# A nanobody against a Bacteroidota inorganic diphosphatase

The target is an inorganic diphosphatase from Bacteroidota, an enzyme that splits pyrophosphate into phosphate. The site is a patch of largely hydrophobic strands, bordered by loops and a little helix.

Target sequence: MINPWHDVSIGPNSPEYVTGVIEIPKGSKGKYELDKESGMLLLDRVLFSAVHYPANYGFIPQTFCEDHDPLDILIISQIDIPSMTLVKAKVIGVMRMIDGGEADDKIIAVAADDQSVNYYEDISELPPHLMKETHRFFRGL

Starting nanobody: QVQLVESGGGLVQAGGSLRLSCAASGFTVSNFISYWYRQAPGKEREWVAAIYLNSSLIEYADSVKGRFTISRDNAKNTVYLQMNSLKPEDTAVYYCYVIGSGKYWGQGTQVTVSA

The predicted pose of the binder on its target:
């Protein structure tokens, strides 16, 4: 079985551009995770509340070279991007989750080929409500 | 009061070693993706190395892989670039760059490798 995260490069124009693999589309109420062994998506759960994923969510395939889980990435786009889609993304920041136990950092990026968002260079340029909603979503998850 | 200050550059003969330091103040550097870039005279700035967050990826440009090592000392809030087996083509101004809750560049430190 070919696993998408083992066979995908980090990106053609490192360092600010990476390739992300989408697991969960924007707006999804389903929490999907890539199953390492099968290479397929596993439905981990349906979210309990009325909340939905605030942006397309996935991982950076080769950020885990030594049998650790890859880094999580949120890819901002005007569209809902289907699961298992490779997306060229421009990294614009990091959102750090402070939960008192373990760090759960999210790479924040914009879809490089989406002209509605690709002009953002910094997380501070995003609509303020988007980042507040995103932070609240992951705290409540 | 955010600041990145590079140090450790200088003149070295080919085959030699240098260690660059990038001291951060005003923020916690381990919360940022940290990079080294360099710019040789008359050339575009190019990426050299990256170290992602605390438990994440370390990557190098092909031209330096095996010779350069990026690292971070969280207690000193400092990112390092250990440069071994230096070549004249490594001559450049080396810049520290970080991405996190903001984006910051250092002012650069000159590295000159003589034949």
């Amino acid at each position: 079985m070919i696993n998408p995260w083992h066979d995908v490069s980090i990106g053609p124009n490192s360092p600010e551009y990476v390739t992300g693999v989408i697991e969960i589309p924007k707006g999804s109420k389903g929490k999907y995770e890539l199953d390492k062994e099968s290479g397929m998506l596993l439905l981990d759960r349906v979210l309990f509340s009325a909340v939905h994923y605030p942006a397309n969510y996935g991982f950076i395939p080769q950020t885990f070279c030594e049998d650790h889980d890859p880094l999580d990435i949120l890819i901002i786009s005007q569209i809902d991007i289907p699961s298992m889609t490779l997306v060229k993304a421009k990294v614009i920041g990091v959102m750090r989750m402070i939960d008192g136990g373990e760090a759960d950092d999210k790479i924040i990026a914009v879809a490089a080929d989406d002209q509605s968002v690709n002009y953002y260079e910094d997380i501070s340029e995003l609509p303020p409500h988007l980042m507040k909603e995103t932070h609240r979503f992951f705290r409540g998850l | 009061q955010v600041q990145l200050v590079e140090s450790g550059g200088g003149l070295v003969q080919a085959g030699g070693s240098l260690r660059l330091s990038c001291a951060a103040s005003g923020f916690t550097v381990s919360n940022f993706i940290s990079y080294w870039y360099r710019q040789a005279p008359g050339k575009e700035r190019e990426w050299v190395a990256a170290i992602y967050l605390n438990s994440s990826l370390i990557e190098y440009a092909d031209s330096v892989k095996g010779r350069f090592t990026i690292s971070r000392d969280n207690a000193k809030n400092t990112v390092y670039l250990q440069m071994n087996s230096l070549k004249p083509e490594d001559t450049a101004v080396y810049y520290c760059y970080v991405i996190g809750s903001g984006k910051y560049w250092g002012q650069g430190t000159q590295v000159t490798v003589s034949a």

Numbering runs sequentially along each chain, without an antibody scheme. Every structure and binding effect here is computed by a model, and none is measured. Each round makes substitutions in the baseline, the best design so far, and is compared with it.

## The binding loops and their footprint

Round 1 changes K to H at position 103 of the nanobody, which is predicted to be tolerated, with no real gain. In CDR3, K103 forms a salt bridge with the target's E121 and hydrogen bonds to its backbone. Histidine instead touches and hydrogen bonds to the target's D122, while the binder's I99 settles against the target's I92 and G93. The trade seems even, and the baseline stays.

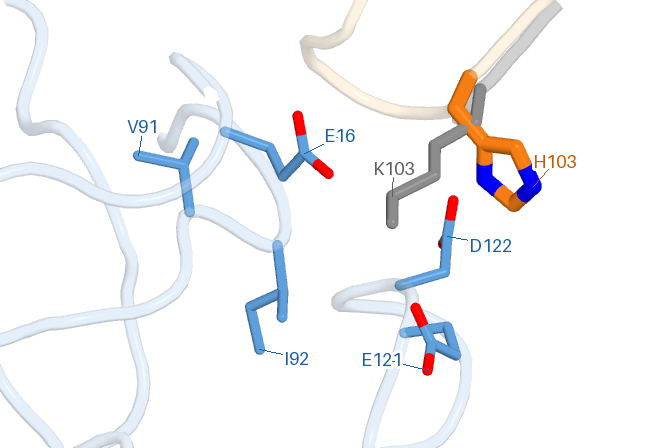
K to H at position 103 near the target's E121 and D122, with the old side chain gray, the new one orange and target residues blue. Dashes in these pictures mark polar contacts in a single prediction; the text follows the consensus of the predictions, so the two can differ.

Round 2 pairs Y to N at position 52 with L to P at position 53, and predicted affinity is about the same. The nanobody docks differently, however. These CDR2 residues leave the target's L71, V94 and D105: N52 hydrogen bonds to the backbone of target Q62, and P53 rests on target T63 and C65. With the pose changed, this says little about the original contacts. Neither substitution is kept.

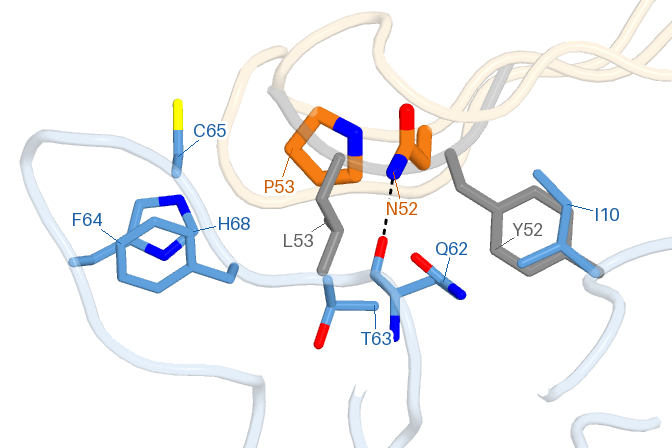
The substitutions at 52 and 53 near the target's Q62, T63 and C65, with the old binder laid onto the new pose.

Round 3 combines L to R at position 53, S to G at 55, I to F at 99 and G to A at 102. The variant is far less likely to bind, by the model, which cannot place it reliably. L53 normally lies against the target's V94 and D105, whereas the other positions make little or no contact. A charge beside valine or extra bulk in CDR3 could be responsible, but the effects cannot be separated.

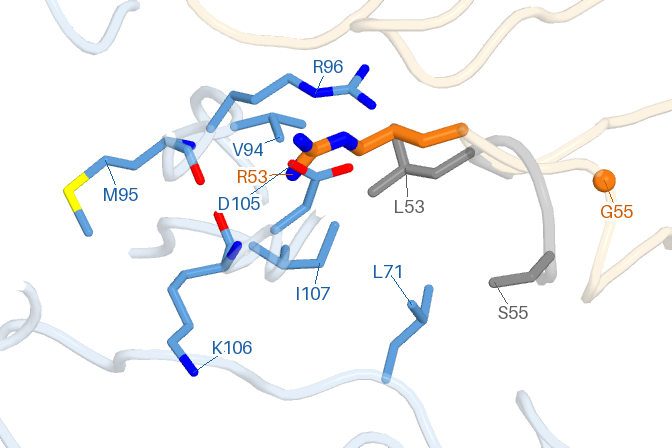
L to R at 53 and S to G at 55 near the target's V94 and D105, overlaid on the earlier pose.

In round 4, S to W at position 30 and G to F at position 100 are together predicted to be damaging. Neither residue at 30 holds a lasting contact. F100 keeps the glycine's backbone hydrogen bond to the target's V94, and the binder's I99 gains contact with target V91 and G93. The contacts do not explain the decline.

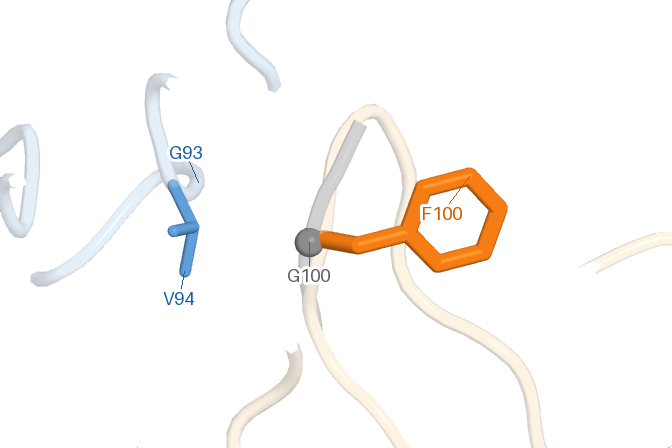
G to F at position 100 beside the target's G93 and V94.

Round 5 tries Y to R at position 35 with G to F at position 102. Predicted affinity is far lower, and no dependable pose emerges. Y35, in CDR1, sits against the target's P15 and hydrogen bonds to its backbone, while G102 only grazes target D122. Aromatic rings pair well with proline, so losing the tyrosine may matter, though the bulk at 102 could too.

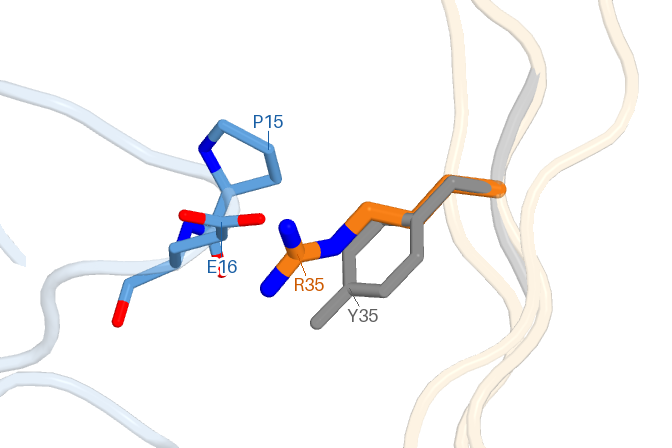
Y to R at position 35 near the target's P15 and E16, overlaid on the earlier pose.

Round 6 brings S to T at position 56, L to S at 57, G to L at 100 and G to Q at 102. The set is predicted to be severely damaging, again leaving the pose uncertain. In the baseline, S56 touches the target's L71, L57 covers target Q62 and T63, and G100 bonds to the backbone of target V94. Shrinking the leucine or constraining the flexible glycines might disturb that fit. The starting design remains the baseline.

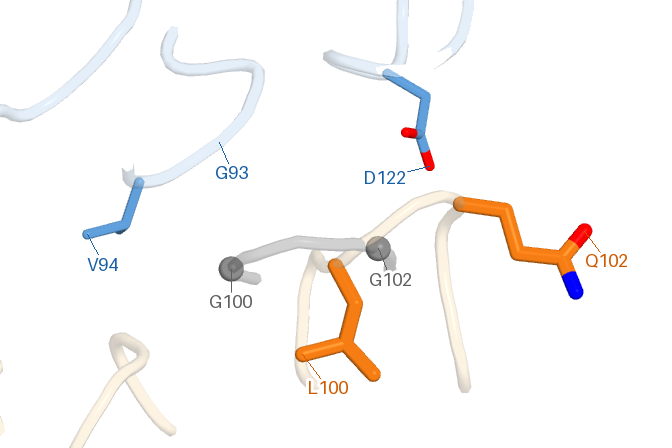
The substitutions at 100 and 102 near the target's G93, V94 and D122, overlaid on the earlier pose.

## CDR2 and the target's surface loops

Round 7 changes E to R at position 59, and predicted affinity is much higher. The glutamate only brushes the target's I10 and Q62. Arginine lies against target N13 and hydrogen bonds to the backbone of target P12, S14 and Y17. Its long side chain can donate bonds to carbonyl oxygens, which glutamate cannot, and that probably suits this loop. The binder's Y60 backbone and D62 also gain hydrogen bonds to target N13, although K103 loses its bond to the backbone of target E121. This becomes the baseline.

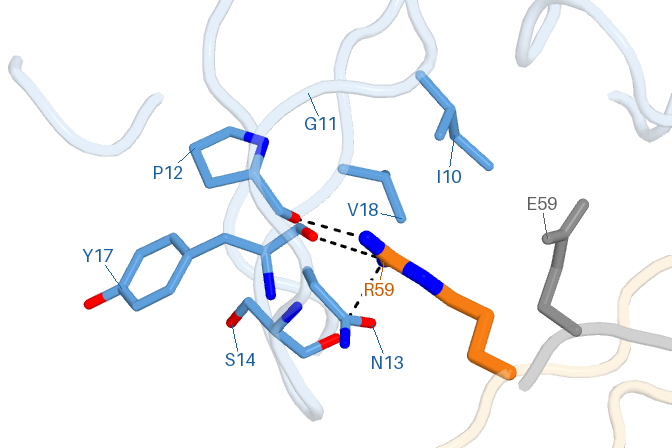
E to R at position 59 beside the target's P12, N13, S14 and Y17.

Round 8 substitutes Y to Q at position 52, making the nanobody far less likely to bind, by the model. Tyrosine spans the target's L71 and I107, but glutamine reaches only L71. Farther away, the binder's W47 loses target S14, and Y60 and D62 lose their bonds to target N13. In this pose, the ring appears to fill a hydrophobic patch and steady the wider interface. The asparagine tolerated in round 2 came with a different docking.

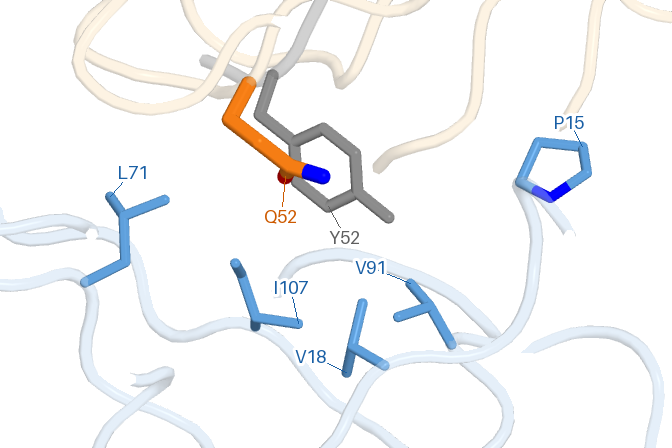
Y to Q at position 52 near the target's L71 and I107.

Round 9 makes S to D at position 55, S to R at 56, R to T at 59 and G to S at 102, and predicted affinity drops. R56 keeps contact with the target's L71 and adds hydrogen bonds to the backbone of target D69 and P70, while D55 and S102 hold no lasting contacts. T59 merely skims target I10. The bonds from R59 disappear, along with that from Y60 to target N13, a plausible but unisolated cause.

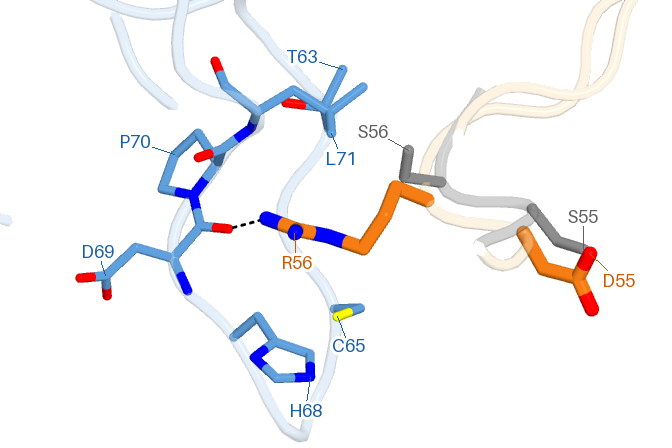
S to D at 55 and S to R at 56 near the target's D69, P70 and L71.

Round 10 couples Y to T at position 35 with R to G at position 59, which is predicted to be damaging. T35 still touches the target's P15 but lacks the hydrogen bond, and G59 has no stable partner. The pose shifts, and the binder's W47, Y60 and D62 all release target N13. New contacts, from Y52 to target P15, Y97 to target E16 and K103 to target E121, apparently fail to compensate. The round 7 baseline stands.

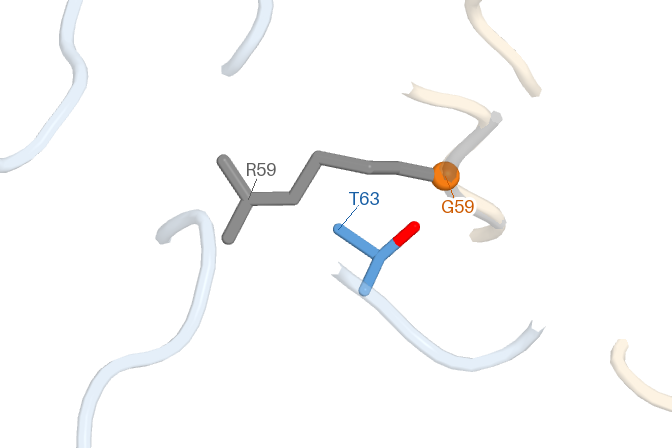
R to G at position 59 near the target's T63, with the old binder laid onto the new pose.

## Around the target's central strand

Round 11 tests L to P at position 53 alone, and it is predicted to be tolerated, with essentially no change. Leucine contacts the target's V94 and I107, and proline contacts target V94 and D105. A compact nonpolar residue seems sufficient to cover the valine. The baseline keeps its leucine.

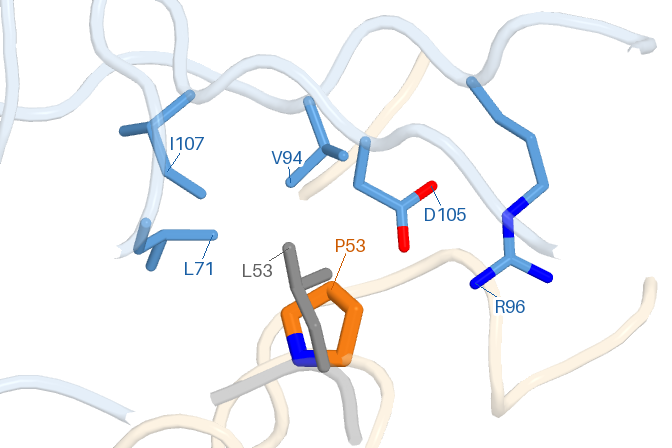
L to P at position 53 near the target's V94, D105 and I107.

In round 12, N to S at position 31 and I to L at position 99 are jointly predicted to be advantageous. S31 preserves the asparagine's contact and hydrogen bond with the target's R96 and adds a bond to target D105. L99, branched farther from its backbone than isoleucine, extends the contact with target I92 and G93 to V91. The binder's K103 also gains a salt bridge with target D122. Either substitution could account for the gain, and both enter the baseline.

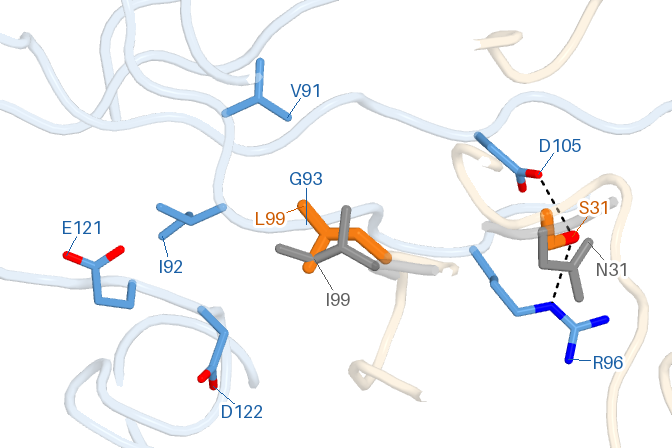
N to S at 31 and I to L at 99 near the target's V91, I92, R96 and D105.

Round 13 combines L to P at position 53, N to G at 54, S to A at 56 and S to W at 101, and the variant is more likely to bind, by the model. P53 keeps the target's V94 and D105 but gives up L71 and I107, and G54 also leaves target L71. A56 trades target T63 for C65 and L71 and forms a backbone hydrogen bond with target F64.

In CDR3, where serine hardly reaches the target's V94, W101 bonds to it backbone to backbone and lays its ring against target M95, I123 and M131. Both loops look better seated, though no single substitution can claim the improvement. All four are carried forward.

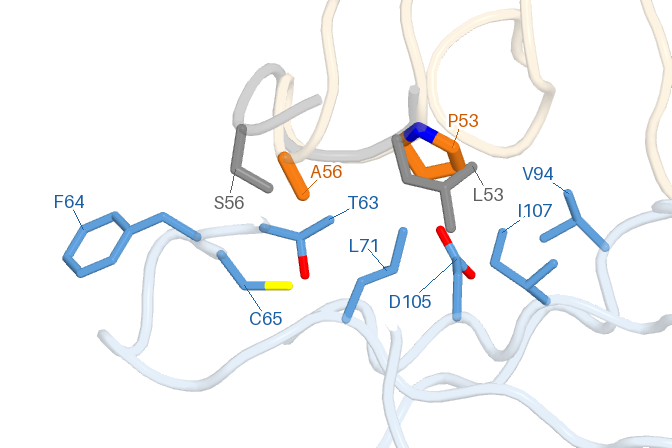
L to P at 53 and S to A at 56 near the target's F64, C65, L71 and V94.

Round 14 changes L to Y at position 99, and predicted affinity falls sharply. Tyrosine adds hydrogen bonds to the backbone of the target's I92 and E121 but loses target V91. Meanwhile, the binder's W101 loses its bond to target V94, and K103 its salt bridge to target D122. The larger ring probably pushes CDR3 out of position, costing more than its new bonds return.

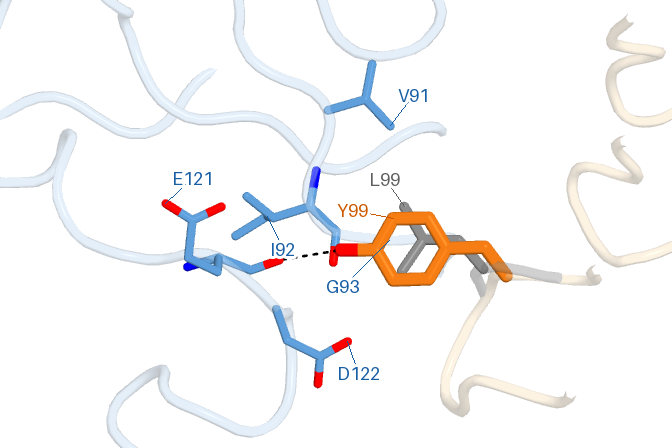
L to Y at position 99 near the target's V91, I92 and E121.

Round 15 introduces S to G at position 30, S to T at 31, Y to M at 52 and L to N at 99. Together they are predicted to be highly damaging, and the model finds no convincing placement. S30 is peripheral, but S31 bonds to the target's R96, Y52 covers target L71 and I107, and L99 lies along target V91 to G93. Losing the ring and making 99 polar are both reasonable suspects.

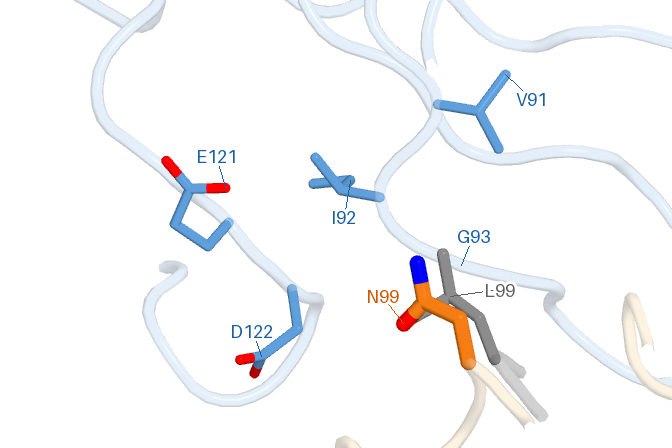
L to N at position 99 near the target's V91, I92 and G93, overlaid on the earlier pose.

With W to T at position 101 in round 16, predicted affinity is about level. Threonine barely reaches the target's V94, giving up the backbone bond and the contacts with target M95, I123 and M131. The contacts do not explain why this costs so little. The result suggests that round 13's gain does not depend on tryptophan, though the baseline retains it.

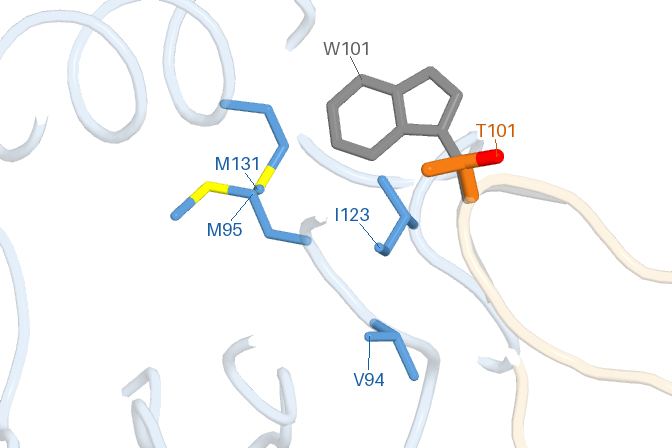
W to T at position 101 near the target's V94, M95, I123 and M131.

Round 17 makes I to V at position 33 and Y to D at position 52. By the model, binding is far less likely, and the pose is unresolved. In the baseline, I33 covers the target's V94 and I107, next to Y52 on target L71 and I107. Trimming one side chain and charging the other probably leaves this hydrophobic patch poorly matched.

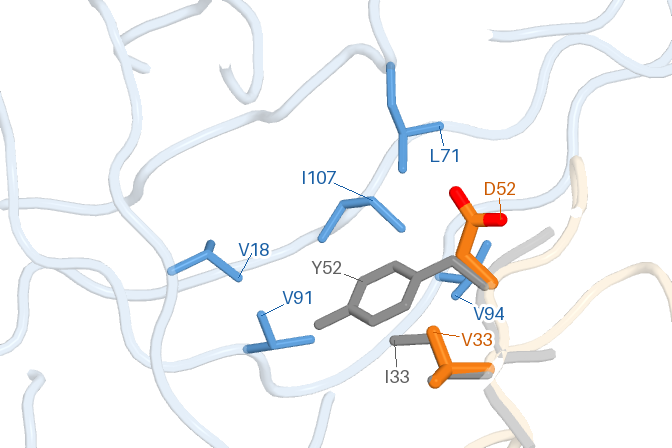
I to V at 33 and Y to D at 52 near the target's L71, V94 and I107, overlaid on the earlier pose.

## What this target wants

The best design is the round 13 baseline, carrying the substitutions from rounds 7, 12 and 13. Its predicted affinity is far higher than the start's, and its interface is modelled with confidence.

Final nanobody: QVQLVESGGGLVQAGGSLRLSCAASGFTVSSFISYWYRQAPGKEREWVAAIYPGSALIRYADSVKGRFTISRDNAKNTVYLQMNSLKPEDTAVYYCYVLGWGKYWGQGTQVTVSA

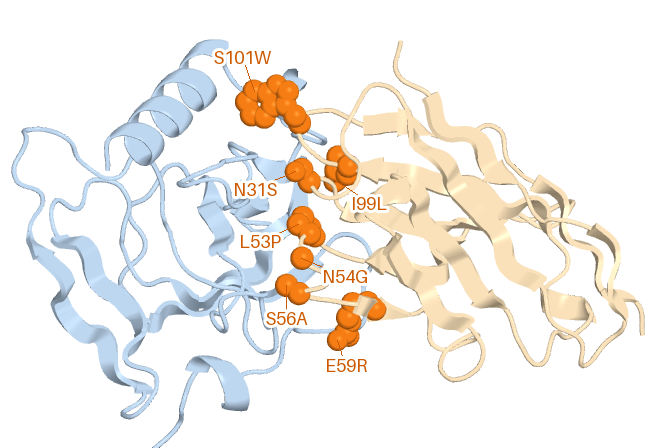
The final complex, with the target pale blue, the binder pale orange and side chains that differ from the start as orange spheres.

The predictions favor hydrophobic cover over the target's L71, V94 and I107, supplied by the binder's I33, an aromatic Y52 and leucine or proline at 53. Beside target V91 to G93, they favor an aliphatic residue at 99, with L99 in the best design. The binder's Y35 and W47 provide rings against target P15.

At the target's N13 loop, the model prefers arginine to glutamate at binder position 59, the clearest single gain. R59 is not among the final design's steady contacts, but the bonds from Y60 and D62 that arrive with it persist. Elsewhere, small binder residues sit close: S31 bonds to target R96, and A56 and G100 pair with the backbone of target F64 and V94. K103 meets the acidic target D122, although positions 101 and 103 both show some latitude.

The predictions argue against glutamine at 52 and tyrosine at 99. Less certainly, since these come only in combinations, they discourage replacing Y35, shortening R59, putting a charge at 52 or enlarging the glycines at 100 and 102. An added hydrogen bond is a poor bargain here if it unseats the contacts around it.